Scientist: The target is a flagellar FlbD family protein from Entomospira: MIKLTLQGKLKKEFYLNPHMIESIDATGSDVVIQLLSGKSIMVSEDVEAIQMSIIAYRKEIGCFKNEE

The starting nanobody is: EVQLQASGGGLVQAGGSLRLSCAASGRTISNYIMAWFRQAPGKEREFVTAITASGGYTSYTDSVKGRFTISRDNAKNTVYLEMNSLKPEDTAVYYCATLGYDSSSSIYRFDDEDYWGQGTQVTVSS

Backbone model:
């Protein structure tokens, strides 16, 4: 699980299973995580912070081969 | 497709320094997360360090913190690993790699495979 922050006035923190991420879209002013479920989540973190959180997760579980 | 060539390895005495280079070809790496891994004889390949595309974030395995520094020169399409205060335990084949898909399109896809380069041998003698 990785910890993220919902974009908005409340800045609510939540945990996300990174295996559910289909893509991260930073085209606009906000960063949007597209999930495999078809849902999307707008977060306050920048793309590189999310990428490093995913790398920290992969390091913790020891998986730097093709994730299966 | 990206091709990665690691170089700069060699034999060095304990306490010494080496600088590894990883030259990329076939594709610019300016939008990739780049990493170094190593594999000691009889051991599994292990993560050493990573750097984000902008260079704004880095991560290091605990055993190398304060001794190793990752950097990148996107204009030269090259990643570096500066190794100081080397120990016999650092003896390994060092590999550079891309972690995941190209983020240059402002879209990152989680399911992409990592790409691995050829390794360079580092041997630290006492």
């Amino acid at each position: 699980m990785i910890k993220l922050t919902l974009q908005g006035k409340l800045k609510k923190e939540f945990y996300l299973n990174p295996h559910m991420i289909e893509s991260i879209d930073a085209t606009g002013s906000d960063v949007v995580i597209q999930l495999l479920s078809g849902k999307s989540i707008m977060v306050s973190e920048d793309v590189e912070a999310i990428q490093m959180s995913i790398i920290a997760y992969r390091k913790e579980i020891g998986c730097f081969k093709n994730e299966e | 497709e990206v091709q990665l060539q690691a170089s700069g390895g060699g034999l060095v005495q304990a306490g010494g320094s080496l600088r590894l280079s990883c030259a990329a070809s076939g594709r610019t790496i300016s939008n990739y997360i780049m990493a170094w891994f190593r594999q000691a004889p009889g051991k599994e390949r292990e993560f050493v360090t990573a750097i984000t595309a902008s260079g704004g974030y880095t991560s290091y395995t605990d055993s190398v913190k304060g001794r190793f520094t990752i950097s990148r020169d996107n204009a030269k399409n090259t990643v570096y690993l500066e190794m100081n205060s080397l120990k016999p335990e650092d003896t390994a084949v060092y590999y550079c790699a891309t972690l995941g898909y190209d983020s240059s399109s402002s879209i990152y896809r989680f399911d992409d495979e990592d790409y691995w380069g050829q390794g360079t041998q580092v041997t630290v003698s006492s």

What is the site like?

Colleague: It is mostly helical, mixing nonpolar target residues such as M52, I54 and I55 with charged ones such as E48 and R58. All structures and effects here come from computation, not experiment. Numbering is sequential along each chain.

Scientist: What does T52→Y + Y57→N do in the binder's CDR2?

Colleague: It is predicted to impair binding. Neither this variant nor the starting design docks reliably, so contacts cannot explain why.

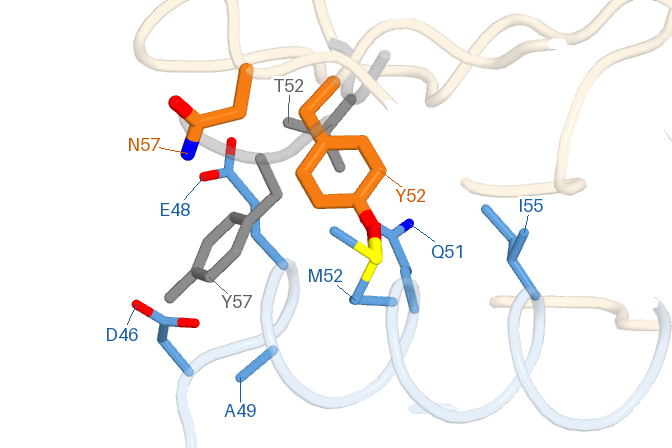
T52→Y + Y57→N near target E48, Q51 and M52, with old side chains gray, new ones orange and target residues blue. These views use one predicted model apiece and draw its polar contacts as dashes; the description keeps to bonds found in a majority of the models.

Scientist: And Y57→K + S106→G, in CDR2 and CDR3?

Colleague: Predicted binding improves, and both substitutions carry forward. A defined pose emerges, with K57 lying against target E48 and M52 and making a backbone hydrogen bond to E48. Lysine may suit that acidic neighbor, while G106 only grazes the target, but their contributions are not separated.

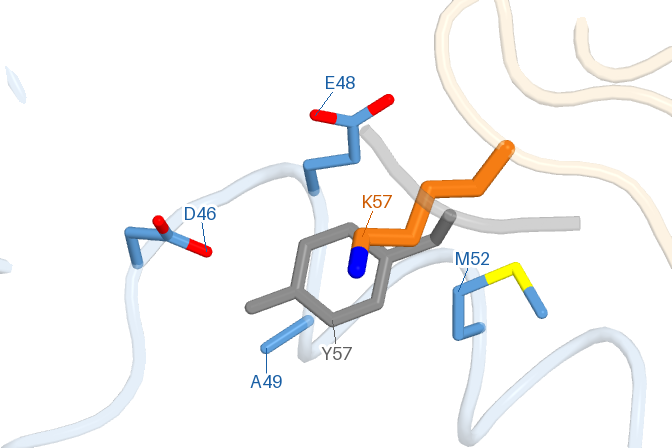
Y57→K beside target D46, E48, A49 and M52.

Scientist: How about G56→R in CDR2 + L99→S in CDR3?

Colleague: That is predicted to impair binding greatly. G56 skims target E48 and L99 rests on target R58, but the variant has no dependable pose. Serine may be too small to cover R58's hydrocarbon stem, or the new arginine may crowd CDR2.

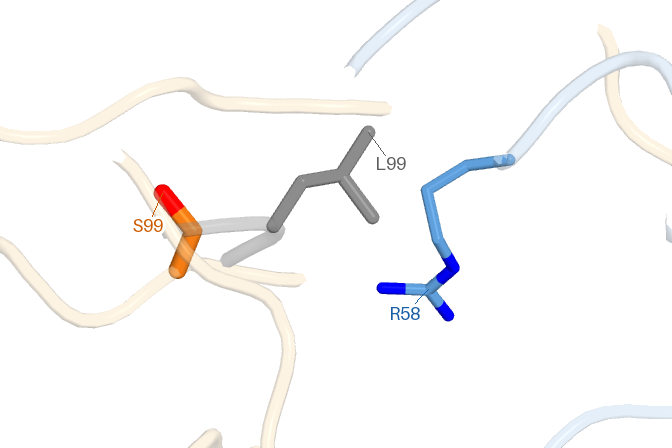
L99→S near target R58, overlaid on the earlier pose.

Scientist: What about D112→A + D114→L in CDR3?

Colleague: This pair is predicted to improve binding greatly, making it the best design so far. D112 has no stable contact, whereas A112 sits against target P18 and H19 and forms a backbone hydrogen bond to R58. L114 trades aspartate's salt bridge with target R58 for packing on R58 and C63. The binder's framework joins in too: F37 meets target G62, and Q39 and R45 hydrogen-bond to target E68, although binder Y108 and F110 lose contacts. Removing charges probably makes this loop easier to bury.

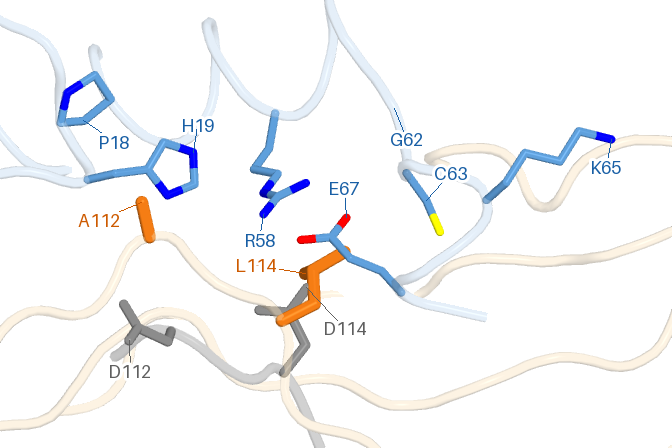
D112→A + D114→L with target P18, H19, R58 and C63.

Scientist: From there, A50→V in CDR2 + E113→L in CDR3?

Colleague: Modelled binding suffers badly, and the pose becomes uncertain. A50 lies against target I55, perhaps leaving no room for valine. E113 only brushes the target, but its replacement could also matter.

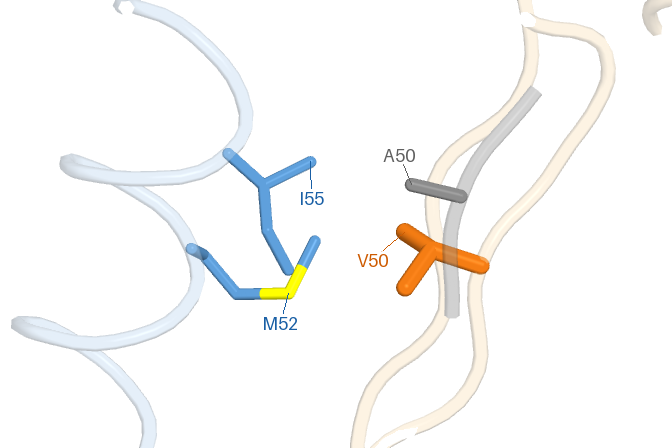
A50→V beside target M52 and I55.

Scientist: What happens with I33→A in CDR1 + L114→D?

Colleague: A large impairment is predicted. I33 covers target Q51, I54 and I55, a patch alanine hardly reaches. D114 regains its salt bridge with target R58, but framework contacts with target G62 and E68 disappear. The ion pair apparently cannot offset these losses.

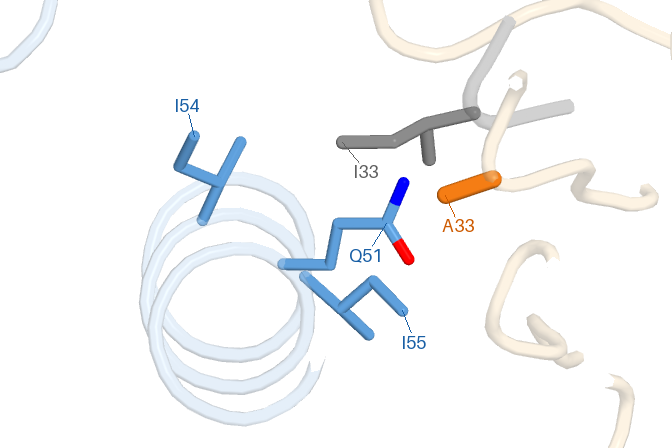
I33→A with target Q51, I54 and I55.

Scientist: And A53→Y in CDR2 + A112→D?

Colleague: They are predicted to impair binding severely, leaving no reliable pose. The alanines make backbone hydrogen bonds to target Q51 and R58, respectively. Such close approaches may not accommodate a ring or a charge.

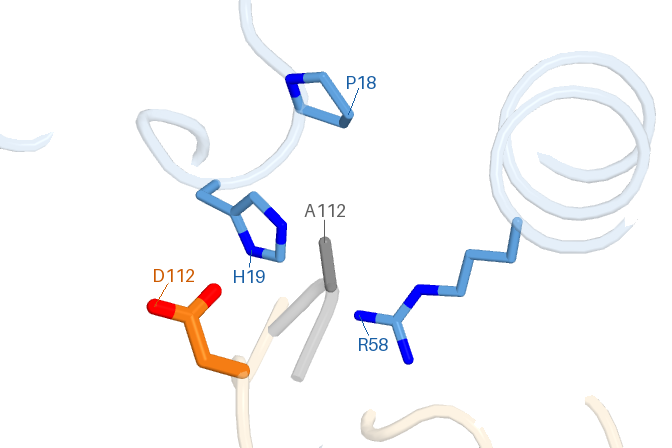
A112→D near target P18, H19 and R58.

Scientist: What of I51→W + T52→R + G106→F, across CDR2 and CDR3?

Colleague: Expected binding falls sharply, and docking is unresolved. Beforehand, T52 nestles among target E48, Q51 and M52, hydrogen-bonding to E48, while G106 pairs backbones with target A26 and I51 grazes target I55. All three side chains grow, so crowding is plausible.

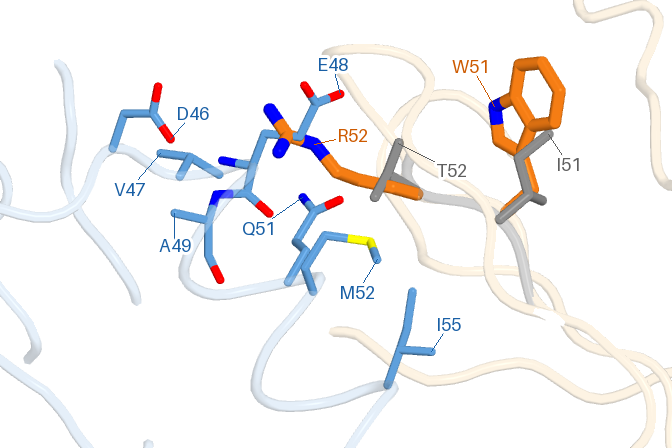
I51→W + T52→R near target E48, Q51, M52 and I55, overlaid on the earlier pose.

Scientist: How does Y108→R + R109→F + D111→A fare in CDR3?

Colleague: It is predicted to improve binding, and all three are kept. Unlike D111, which has no lasting contact, A111 rests on target I21 and forms a backbone-to-backbone hydrogen bond with it. Binder F110 gains packing on target E22 and L36, and K57 recovers its bond to target E48. Y108's contacts with target I24 and V47 vanish, and neither R108 nor F109 engages steadily. That points toward A111, though no variant isolates it.

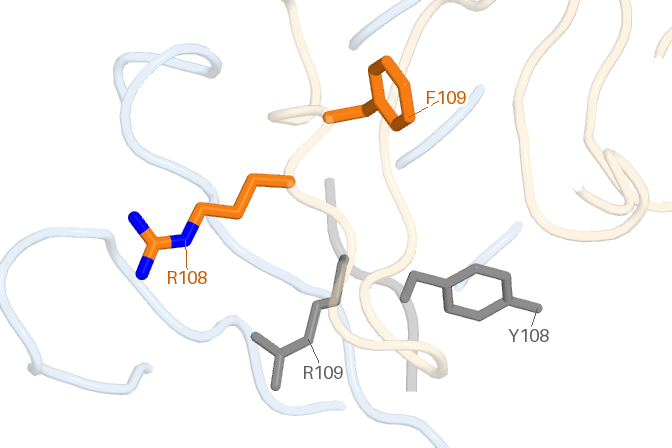
Y108→R + R109→F, with the old binder overlaid on the new pose and no target residue close enough to draw.

Scientist: And I33→V + A112→P?

Colleague: The prediction is much weaker binding, with no settled pose. Valine shortens the side chain covering target Q51, I54 and I55. Proline restricts the backbone and removes its amide hydrogen, which could disturb the fit against target P18, H19 and R58.

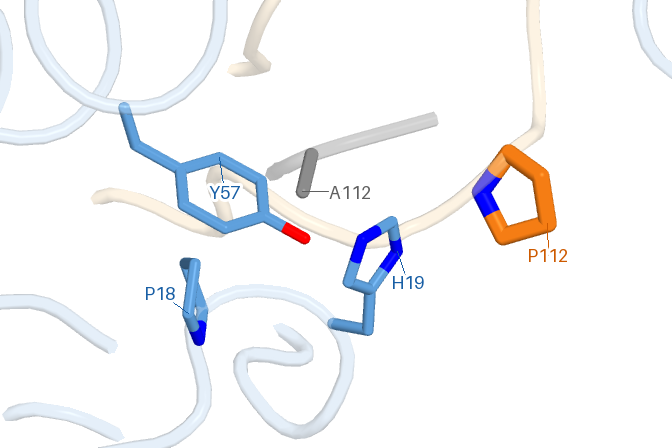
A112→P near target P18, H19 and Y57, overlaid on the earlier pose.

Scientist: What about L99→Q + A112→F?

Colleague: This is also predicted to impair binding heavily, and no clear pose remains. Glutamine puts a polar group where leucine meets target R58, while phenylalanine may overfill alanine's place by target P18 and H19.

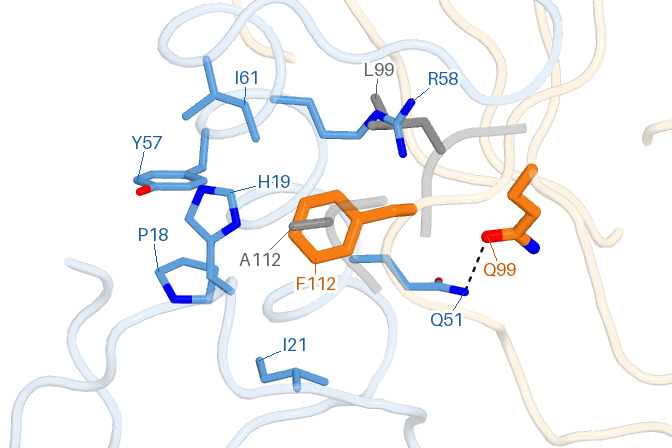
L99→Q + A112→F with target P18, H19 and R58.

Scientist: And A111→I + A112→Q?

Colleague: Predicted binding is impaired. Q112 still touches target H19 and makes backbone hydrogen bonds to H19 and R58. However, I111 loses alanine's pairing with target I21, and binder W116 loses its bond to target E67. A branched side chain at 111 may hinder close backbone approach.

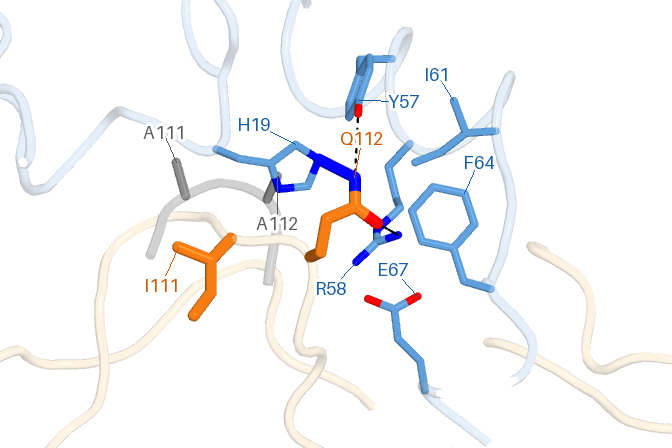
A111→I + A112→Q near target H19, R58 and E67, with the old binder overlaid on the new pose.

Scientist: What follows from T52→Y + Y101→H + D102→V, in CDR2 and CDR3?

Colleague: A steep drop in predicted binding, without a trustworthy pose. Y101 and D102 have no persistent target contacts, so suspicion falls on replacing compact T52 beside target E48, Q51 and M52. A change in CDR3's shape remains possible.

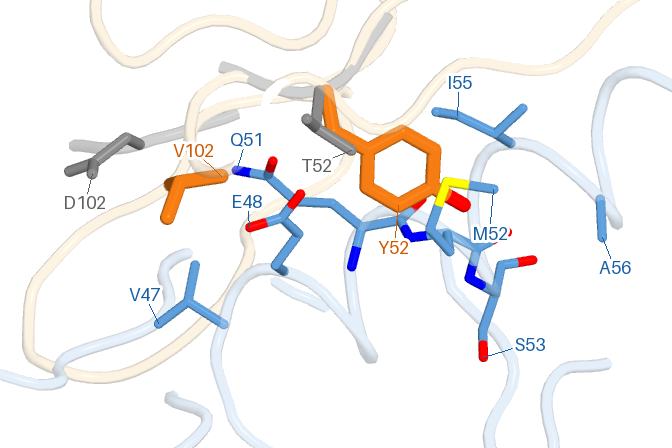
T52→Y + D102→V with target E48, Q51 and M52, overlaid on the earlier pose.

Scientist: How about S103→D + L114→F in CDR3?

Colleague: They are predicted to impair binding greatly, and the placement becomes unclear. S103 skims target E22, which could repel aspartate. Phenylalanine may also fit poorly where leucine lies against target R58 and C63.

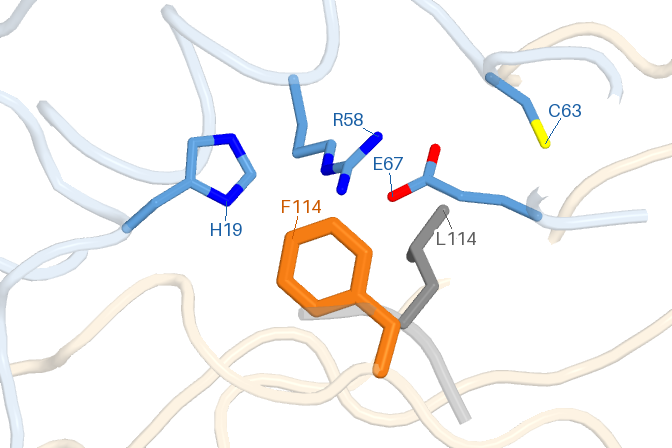
L114→F near target H19, R58, C63 and E67, overlaid on the earlier pose.

Scientist: And S54→N in CDR2 + E113→W?

Colleague: Binding is predicted to be far weaker. Position 54 grazes target E48 either way. Tryptophan replaces a like-charge pairing with target E67 by packing, which looks helpful locally. Yet binder R45, K57 and F110 lose contacts with target E68, E48 and E22, respectively, suggesting a wider disturbance.

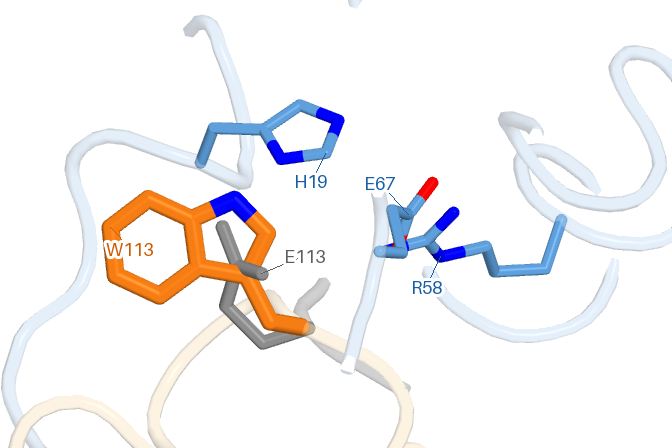
E113→W beside target H19, R58 and E67.

Scientist: What does A111→T + L114→D do?

Colleague: It is predicted to impair binding severely. T111 loses alanine's backbone pairing with target I21, while D114 exchanges leucine's packing for the salt bridge to target R58. The pose shifts, and binder F37, R45 and F110 lose packing. Again, the salt bridge seems insufficient.

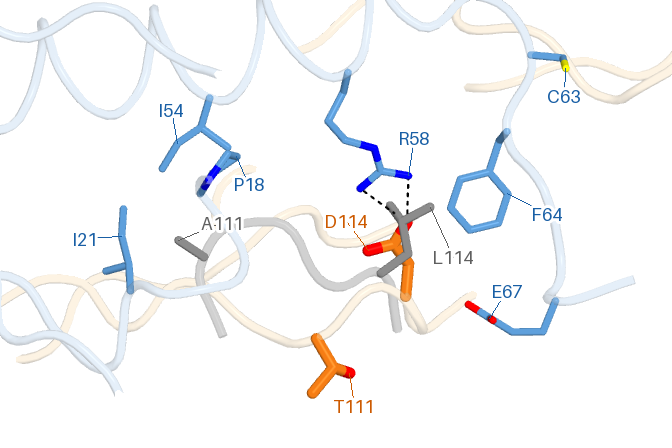
A111→T + L114→D with target I21, R58 and C63.

Scientist: Which design is best overall?

Colleague: The one carrying Y57→K + S106→G + Y108→R + R109→F + D111→A + D112→A + D114→L: EVQLQASGGGLVQAGGSLRLSCAASGRTISNYIMAWFRQAPGKEREFVTAITASGGKTSYTDSVKGRFTISRDNAKNTVYLEMNSLKPEDTAVYYCATLGYDSSSGIRFFAAELYWGQGTQVTVSS

Its predicted binding is far better than the starting design's, with moderate confidence in the interface.

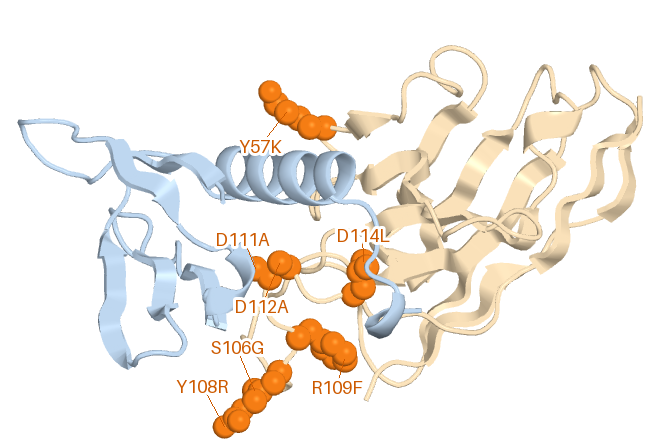
The final complex, with the target pale blue, the binder pale orange and side chains that differ from the start as orange spheres.

Scientist: So what does this target want from a binder?

Colleague: The predictions favor small, uncharged residues where CDR3 comes close: A111 against target I21, and A112 against target P18 and H19. Around them they favor nonpolar packing, with L99 and L114 on target R58 and F110 on target E22 and L36.

Along the target helix from E48 to I55, they favor the binder's nonpolar I33, small A50 and A53, hydrogen-bonding T52 and long K57. Framework residues extend the interface, with F47 on target I55 and K59, and F37, R45 and W116 around target C63.

They disfavor aspartate at binder positions 111, 112 and 114, extra bulk at 50 to 53, 111, 112 or 114, shorter side chains at 33 and polar ones at 99. Because the substitutions come in groups, each single-position preference remains an inference.